Side-chain choices in a minibinder for precorrin-2 C(20)-methyltransferase

The target is bacterial precorrin-2 C(20)-methyltransferase, an enzyme of vitamin B12 biosynthesis. The site is an exposed strand of the target, together with the loops at its ends and a neighbouring helix.

Target sequence, which may be one domain of the protein: MQNGTLYGIGVGPGDPDLITLKAAKILQQVETVFAAASTKNSHSIAMEILSPHMNSDVPVVRLGFPMTRSKIELAHAWENNAHQVMEFLKQGRKAAFITLGDPMLYSTFGYMYRTIRNKAPDIPIEIVPGITSYQAGAAAAGEILAEAEESVAVISGALGAQNLKRIIHQTDNVVMLKVYRNYGKIMDMLDELGLMENATLISRCGLEDQEIIHDLRNRPDVPPPYLSLLLIRKNNRNG

Starting minibinder, 75 residues: GLSITVIPDAGHPDQLEVQVKDTDSDDDEDNEKNYFSIKVPDENISLENLVGELREMKRQGKSIEEVRQFLQSLQ

A model of the two together, with the target as the first chain:
Amino acid sequence: MQNGTLYGIGVGPGDPDLITLKAAKILQQVETVFAAASTKNSHSIAMEILSPHMNSDVPVVRLGFPMTRSKIELAHAWENNAHQVMEFLKQGRKAAFITLGDPMLYSTFGYMYRTIRNKAPDIPIEIVPGITSYQAGAAAAGEILAEAEESVAVISGALGAQNLKRIIHQTDNVVMLKVYRNYGKIMDMLDELGLMENATLISRCGLEDQEIIHDLRNRPDVPPPYLSLLLIRKNNRNG
Amino acid sequence: GLSITVIPDAGHPDQLEVQVKDTDSDDDEDNEKNYFSIKVPDENISLENLVGELREMKRQGKSIEEVRQFLQSLQ
Repeated sequence: MQNGTLYGIGVGPGDPDLITLKAAKILQQVETVFAAASTKNSHSIAMEILSPHMNSDVPVVRLGFPMTRSKIELAHAWENNAHQVMEFLKQGRKAAFITLGDPMLYSTFGYMYRTIRNKAPDIPIEIVPGITSYQAGAAAAGEILAEAEESVAVISGALGAQNLKRIIHQTDNVVMLKVYRNYGKIMDMLDELGLMENATLISRCGLEDQEIIHDLRNRPDVPPPYLSLLLIRKNNRNG
Repeated sequence: GLSITVIPDAGHPDQLEVQVKDTDSDDDEDNEKNYFSIKVPDENISLENLVGELREMKRQGKSIEEVRQFLQSLQ
């Protein structure tokens, strides 16, 4: 019996029209769609993107995981999820595993991918990239991410206030994700570095309540929404 | 149409939860005619077969009540 294919699919950052043509075609052909969102909000956004492009006949299987910081319990829950997905594929069924943005970056697909490759290497996996939040954010803001020989670092704001100082000295541009948790500390660091006018805040990109702030010097000290990121340039591009 | 979500191991390791919503309905209340959630024992149907049956029922245009009756027959 020949195994089915797992398609790891990035559905993009929020706007349903930013799904790739390849993703949309595959979603019309699969027999099962798996989703494993870490939050209720992330799941709802993914379903809104997916819904116009999915074969209307296909039910969605929502994979769960425990709310724990235990690495052992998390690994066990993810192993059980991978087993359930592998059972579909061993029956020759085509299935998609969908994620916001891109499946290879800060995605629940990473664990699924490694687990299946280790436990069932004969199962074919095809990966379909998706537009990340910062690519969509840069486009919406009209901000050039990098030019010529410039470098870009992508970091998390959860750990980034001190790491931002170190990293900006070693790179030309910084994308900072998850900025809501430490917003005040991140703003203090940007002010210390003289980069407040060089930072663009993008919140809920591609959604109806999208907000873009090109210069943070005058923004109120109010934490931004959950889906917020910063694009930070070391050098000014006023042209 | 119907939005159907299957949730294996939702804190009940011997059960499969199925949530069904009629997407043509108003959202003014959690009306049982427009939404339900039913748990079925996994010994009565495998996840794979349940998904297959639900897919076929959606393809056939079955009503929310017809899907409810099918799932109740598995309890």

All structures and outcomes here are computed predictions, and none comes from an experiment.

At the start, the binder's first strand pairs with the target strand through backbone hydrogen bonds to target V60 and R62. The binder's first helix runs from target F88 across P59 to D57. Each trial mutates the current lead, initially this starting design, and is compared with it.

Problem: What does I7S do in the binder's first strand?

Solution: It brings a large predicted loss. Binder I7 rests against target R62, whereas the serine variant cannot be placed reliably on the target. Isoleucine favors strands and can cover the hydrocarbon stem of an arginine, so serine plausibly gives up both advantages.

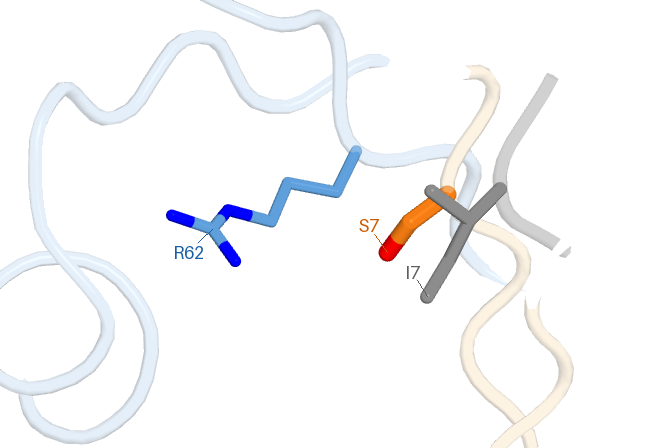
Binder mutation I7S beside target R62, with the old side chain in gray, the new one in orange and the target in blue. Here and below, any dashes link polar atoms that lie close in one sampled model; a bond that most other predictions lack is treated as absent in the text.

Problem: How does R55M, in the binder's first helix, fare?

Solution: Computed binding goes down sharply. Binder R55 lies against target E31, D57 and P59 and forms a salt bridge with E31. With methionine, no dependable complex emerges. A neutral chain probably suits this acidic patch less well than a long, positively charged one.

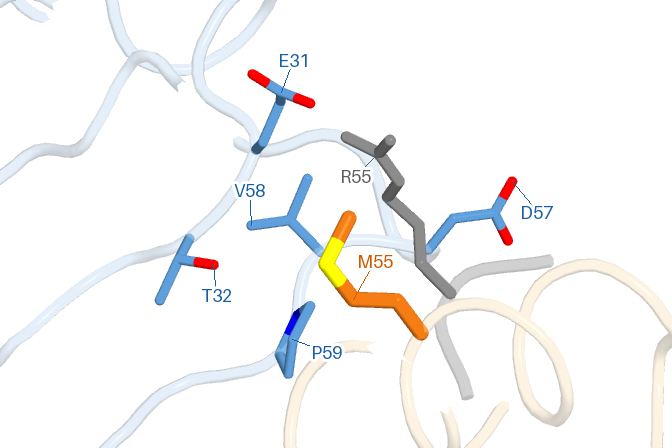
Binder mutation R55M with target E31, T32, D57, V58 and P59.

Problem: What follows from L47Q, near the start of that helix?

Solution: The variant is far inferior by the score. Binder L47 touches the ring of target F88, and with glutamine the binding arrangement becomes uncertain. A polar amide is likely a poor partner for this hydrophobic surface.

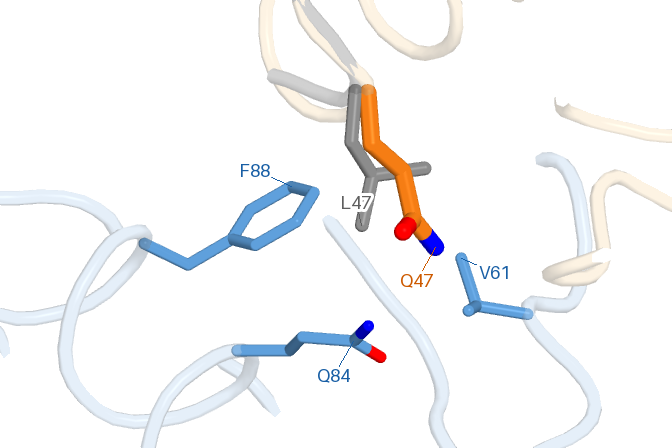
Binder mutation L47Q, overlaid on the earlier design's pose, with target V61, Q84 and F88.

Problem: How does L47F compare at the same position?

Solution: The predicted loss is again large. Leucine's contact with target F88 gives way to a complex too uncertain to interpret. Since phenylalanine is also hydrophobic, the position seems to need leucine's size and shape as well as its oiliness.

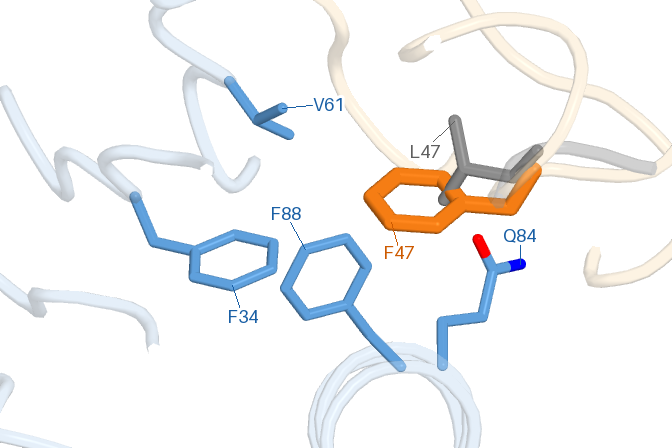
Binder mutation L47F with target F34, V61, Q84 and F88.

Problem: What happens with V6Q in the binder's first strand?

Solution: Computed binding goes down steeply. Binder V6 makes backbone hydrogen bonds with target V60 and R62, while the variant finds no convincing position. Glutamine has the same backbone groups, so these contacts do not explain the result. Valine's branched side chain may help keep the strand extended.

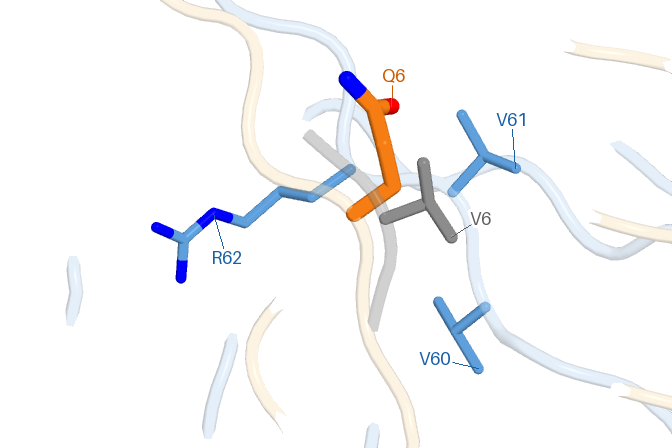
Binder mutation V6Q, overlaid on the earlier design's pose, with target V60, V61 and R62.

Problem: What does P8Y do further along that strand?

Solution: It gives a predicted gain and joins the current lead. Proline touches target V61 and Q84. Tyrosine makes backbone hydrogen bonds with target R62 and G64 and lies against L63, N80, N81 and Q84. It supplies the backbone NH that proline lacks, so longer strand pairing and a broad ring probably both help. Elsewhere, binder A10 reaches target A77, and binder E48 trades a backbone hydrogen bond with target R93 for a salt bridge.

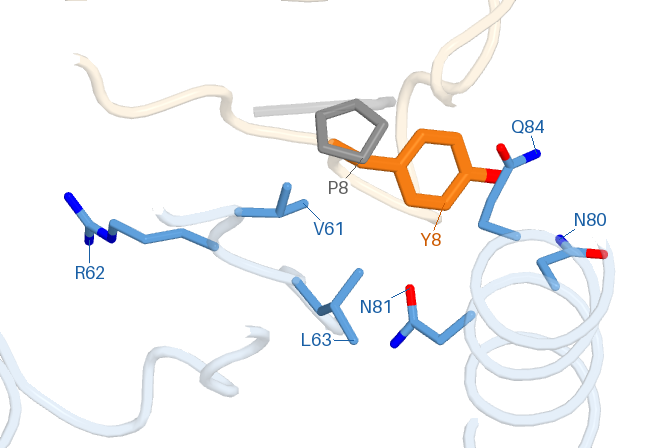
Binder mutation P8Y with target V61, R62, L63, N80, N81 and Q84.

Problem: How does the design respond to E48F in its first helix?

Solution: It is far superior by the score, and F48 is carried forward with Y8. Both side chains contact target F88 and Q91, but phenylalanine lies against target R93 where glutamate forms a salt bridge. An aromatic face likely covers this patch better. It also removes a negative charge that sits near target E87 in the starting design.

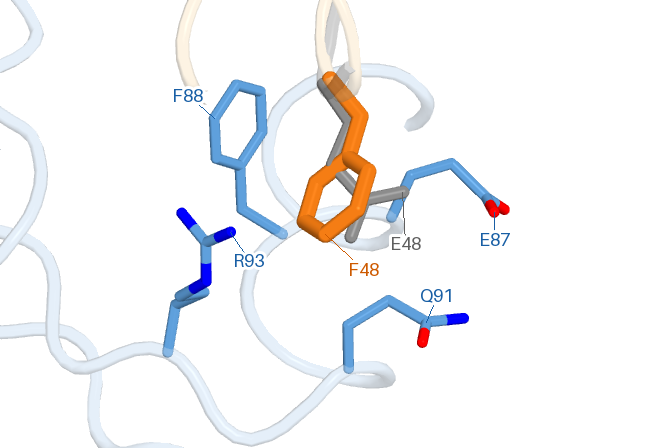
Binder mutation E48F with target E87, F88, Q91 and R93.

Problem: What is the effect of Y8E on the binder's strand?

Solution: A large predicted loss results. Tyrosine pairs with the target backbone and touches target L63, N81 and Q84, but the glutamate variant has no trustworthy placement. Partly burying a charge where the ring sits may be costly.

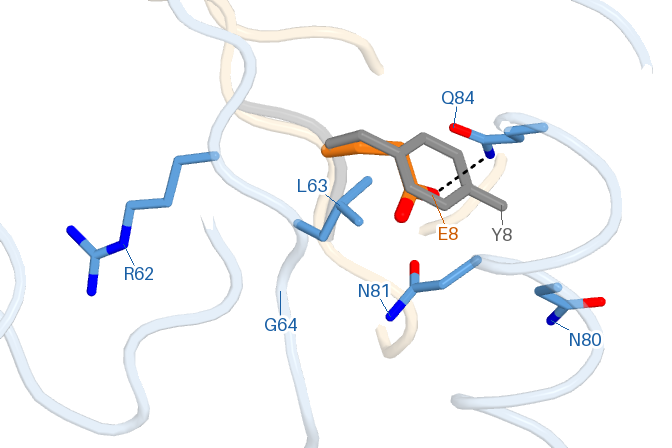
Binder mutation Y8E with target R62, L63, G64, N80, N81 and Q84.

Problem: What comes of K58Y, near the end of the binder's first helix?

Solution: Computed binding goes down. Lysine hydrogen-bonds to the backbone of target S56 and touches D57, while tyrosine bonds to S56 and touches both. Binder R55 shifts from target E31 to D57, and binder I4 loses its backbone bond to target V60. The bulky ring may disturb the wider interface.

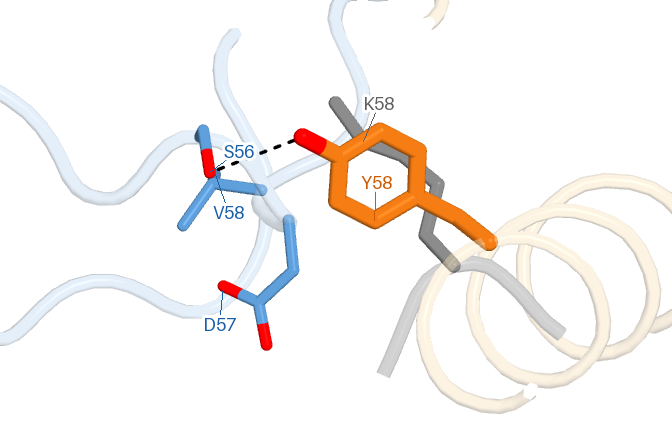
Binder mutation K58Y with target S56, D57 and V58.

Problem: Where does the strand mutation Y8H rank?

Solution: It is inferior by the score. Histidine keeps the backbone bonds and the contacts with target L63 and Q84. It adds a hydrogen bond to target N80 but loses N81, while binder I7 gains contact with target R62. The smaller ring apparently fills the space less well.

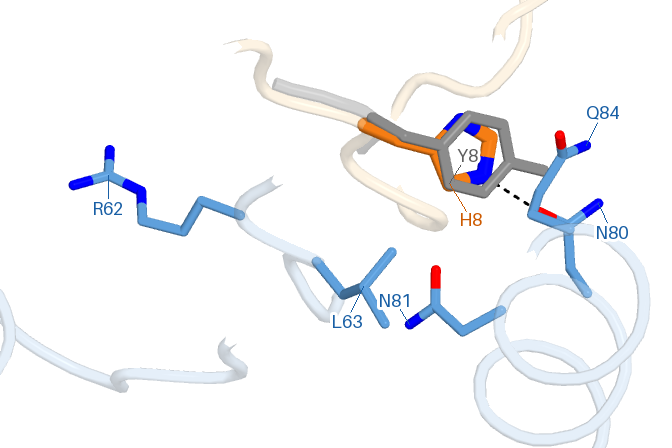
Binder mutation Y8H with target R62, L63, N80, N81 and Q84.

Problem: How does K58H fare on the binder's helix?

Solution: Computed binding is about level, so the current lead stays. Histidine retains lysine's bond to the backbone of target S56 and its contact with D57, and also rests against S56. Binder R55 leaves target E31, and both it and binder R59 form salt bridges with target D57. These exchanges may cancel out.

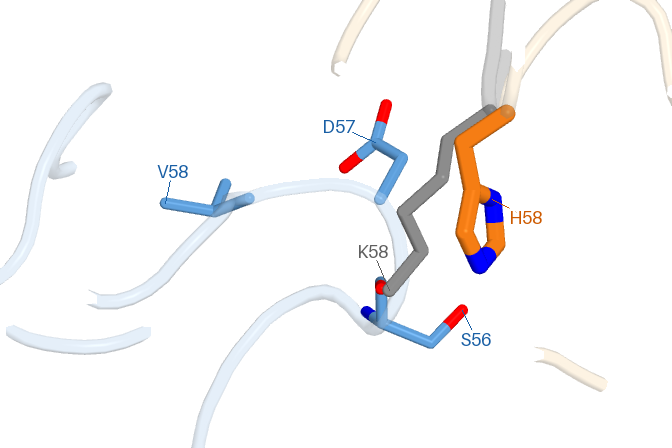
Binder mutation K58H with target S56, D57 and V58.

Problem: What does D9L do at the end of the binder's first strand?

Solution: The score is essentially unchanged, and the mutation is not kept. Aspartate only grazes target G64 and F65, whereas leucine settles against them. Binder A10 gains contact with target N80 but loses its backbone bond to G64, perhaps offsetting the added packing.

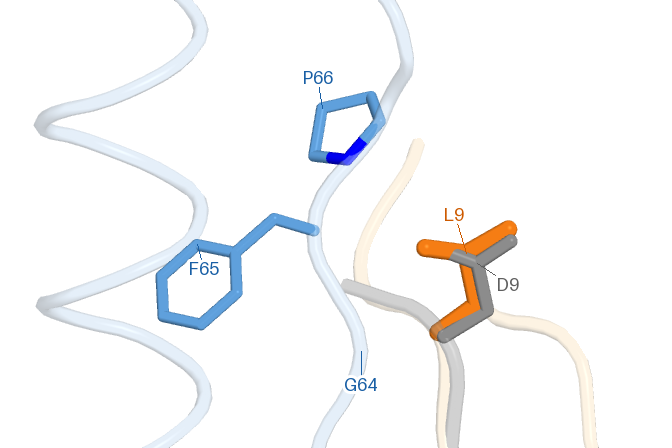
Binder mutation D9L with target G64, F65 and P66.

Problem: What follows from K58M on the binder's helix?

Solution: Computed binding goes up, and M58 enters the current lead. Methionine gives up lysine's hydrogen bond to target S56, keeps contact with D57 and extends to target V58 and P59. A flexible nonpolar chain seems to reach hydrophobic surface that lysine, histidine and tyrosine miss.

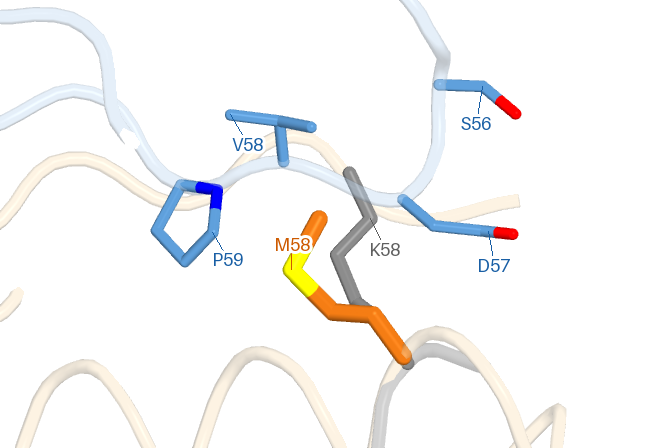
Binder mutation K58M with target S56, D57, V58 and P59.

Problem: What happens with R55L, about one helical turn earlier?

Solution: The variant is far inferior by the score. Arginine touches target E31 and P59, but leucine reaches only P59, and binder R59 loses contact with target D57. Arginine has no salt bridge to E31 in the current lead, so its reach and polar tip may matter more than that particular bond.

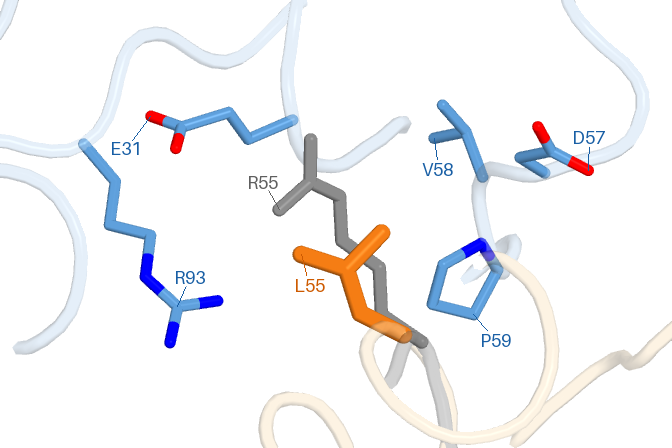
Binder mutation R55L with target E31, D57, V58, P59 and R93.

Problem: How does Y8I compare on the binder's strand?

Solution: It is a predicted loss. Isoleucine preserves the backbone bonds and contact with target Q84, but exchanges target L63, N80 and N81 for V61. Binder A10 loses its bond to target G64 and its contact with A77, touching P66 instead. Backbone pairing alone appears insufficient to match tyrosine.

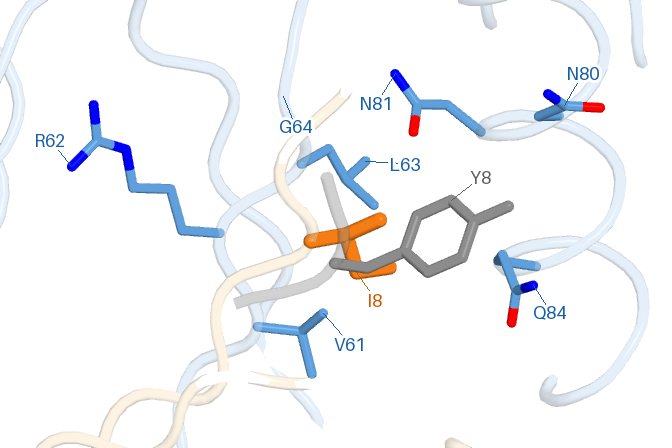
Binder mutation Y8I with target V61, R62, L63, G64, N80, N81 and Q84.

Problem: What does Y8R do at that position?

Solution: Computed binding goes down. Arginine keeps the backbone bonds, but of tyrosine's packing partners only target Q84 remains. Binder A10 loses target G64 and A77, and binder R55 comes near the like charge of target R93. A slender chain probably cannot replace the ring's broad face.

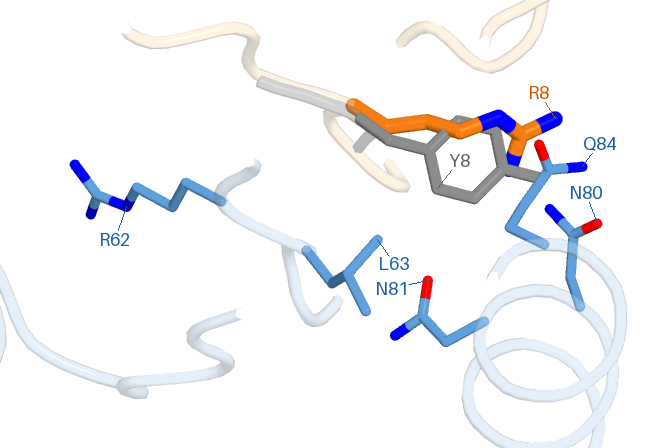
Binder mutation Y8R with target R62, L63, N80, N81 and Q84.

Problem: What is the effect of A10Y, in the loop after the binder's first strand?

Solution: The designs roughly tie by the score, and alanine stays. It makes a backbone bond with target G64 and touches A77. Tyrosine loses that bond while contacting target P66, H76 and A77, which looks like an even trade.

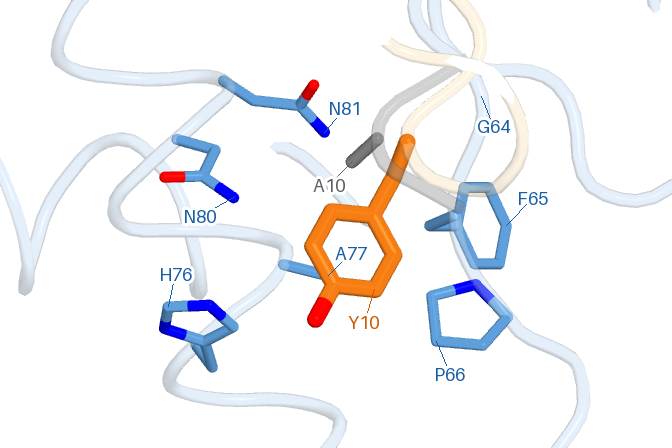
Binder mutation A10Y with target G64, P66, H76, A77 and their neighbours.

The best design overall carries P8Y, E48F and K58M. It is far superior to the start by the score, and its interface is predicted with confidence.

Final sequence: GLSITVIYDAGHPDQLEVQVKDTDSDDDEDNEKNYFSIKVPDENISLFNLVGELREMMRQGKSIEEVRQFLQSLQ

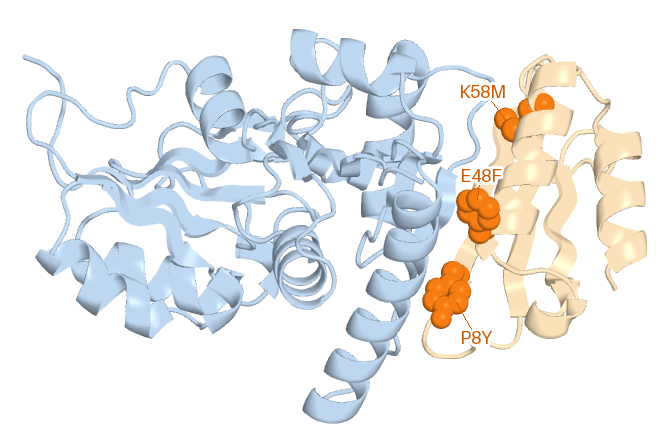
The final complex, with the target in pale blue, the binder in pale orange and side chains that differ from the start as orange spheres.

The predictions favor a binder strand whose positions 4, 6, 8 and 10 pair with the backbone of target V60, R62 and G64. They prefer branched, strand-forming V6 and I7 to the polar replacements tried. At binder position 8 they favor tyrosine over proline, histidine, isoleucine, arginine and especially glutamate. The larger side chains tried at positions 9 and 10 bring no clear benefit.

On the binder's helix, the predictions favor L47 and aromatic F48 against target F88, long, charged R55 near target E31, and flexible, nonpolar M58 against target V58 and P59. They argue against glutamine or phenylalanine at binder position 47, glutamate at 48, methionine or leucine at 55, and tyrosine at 58.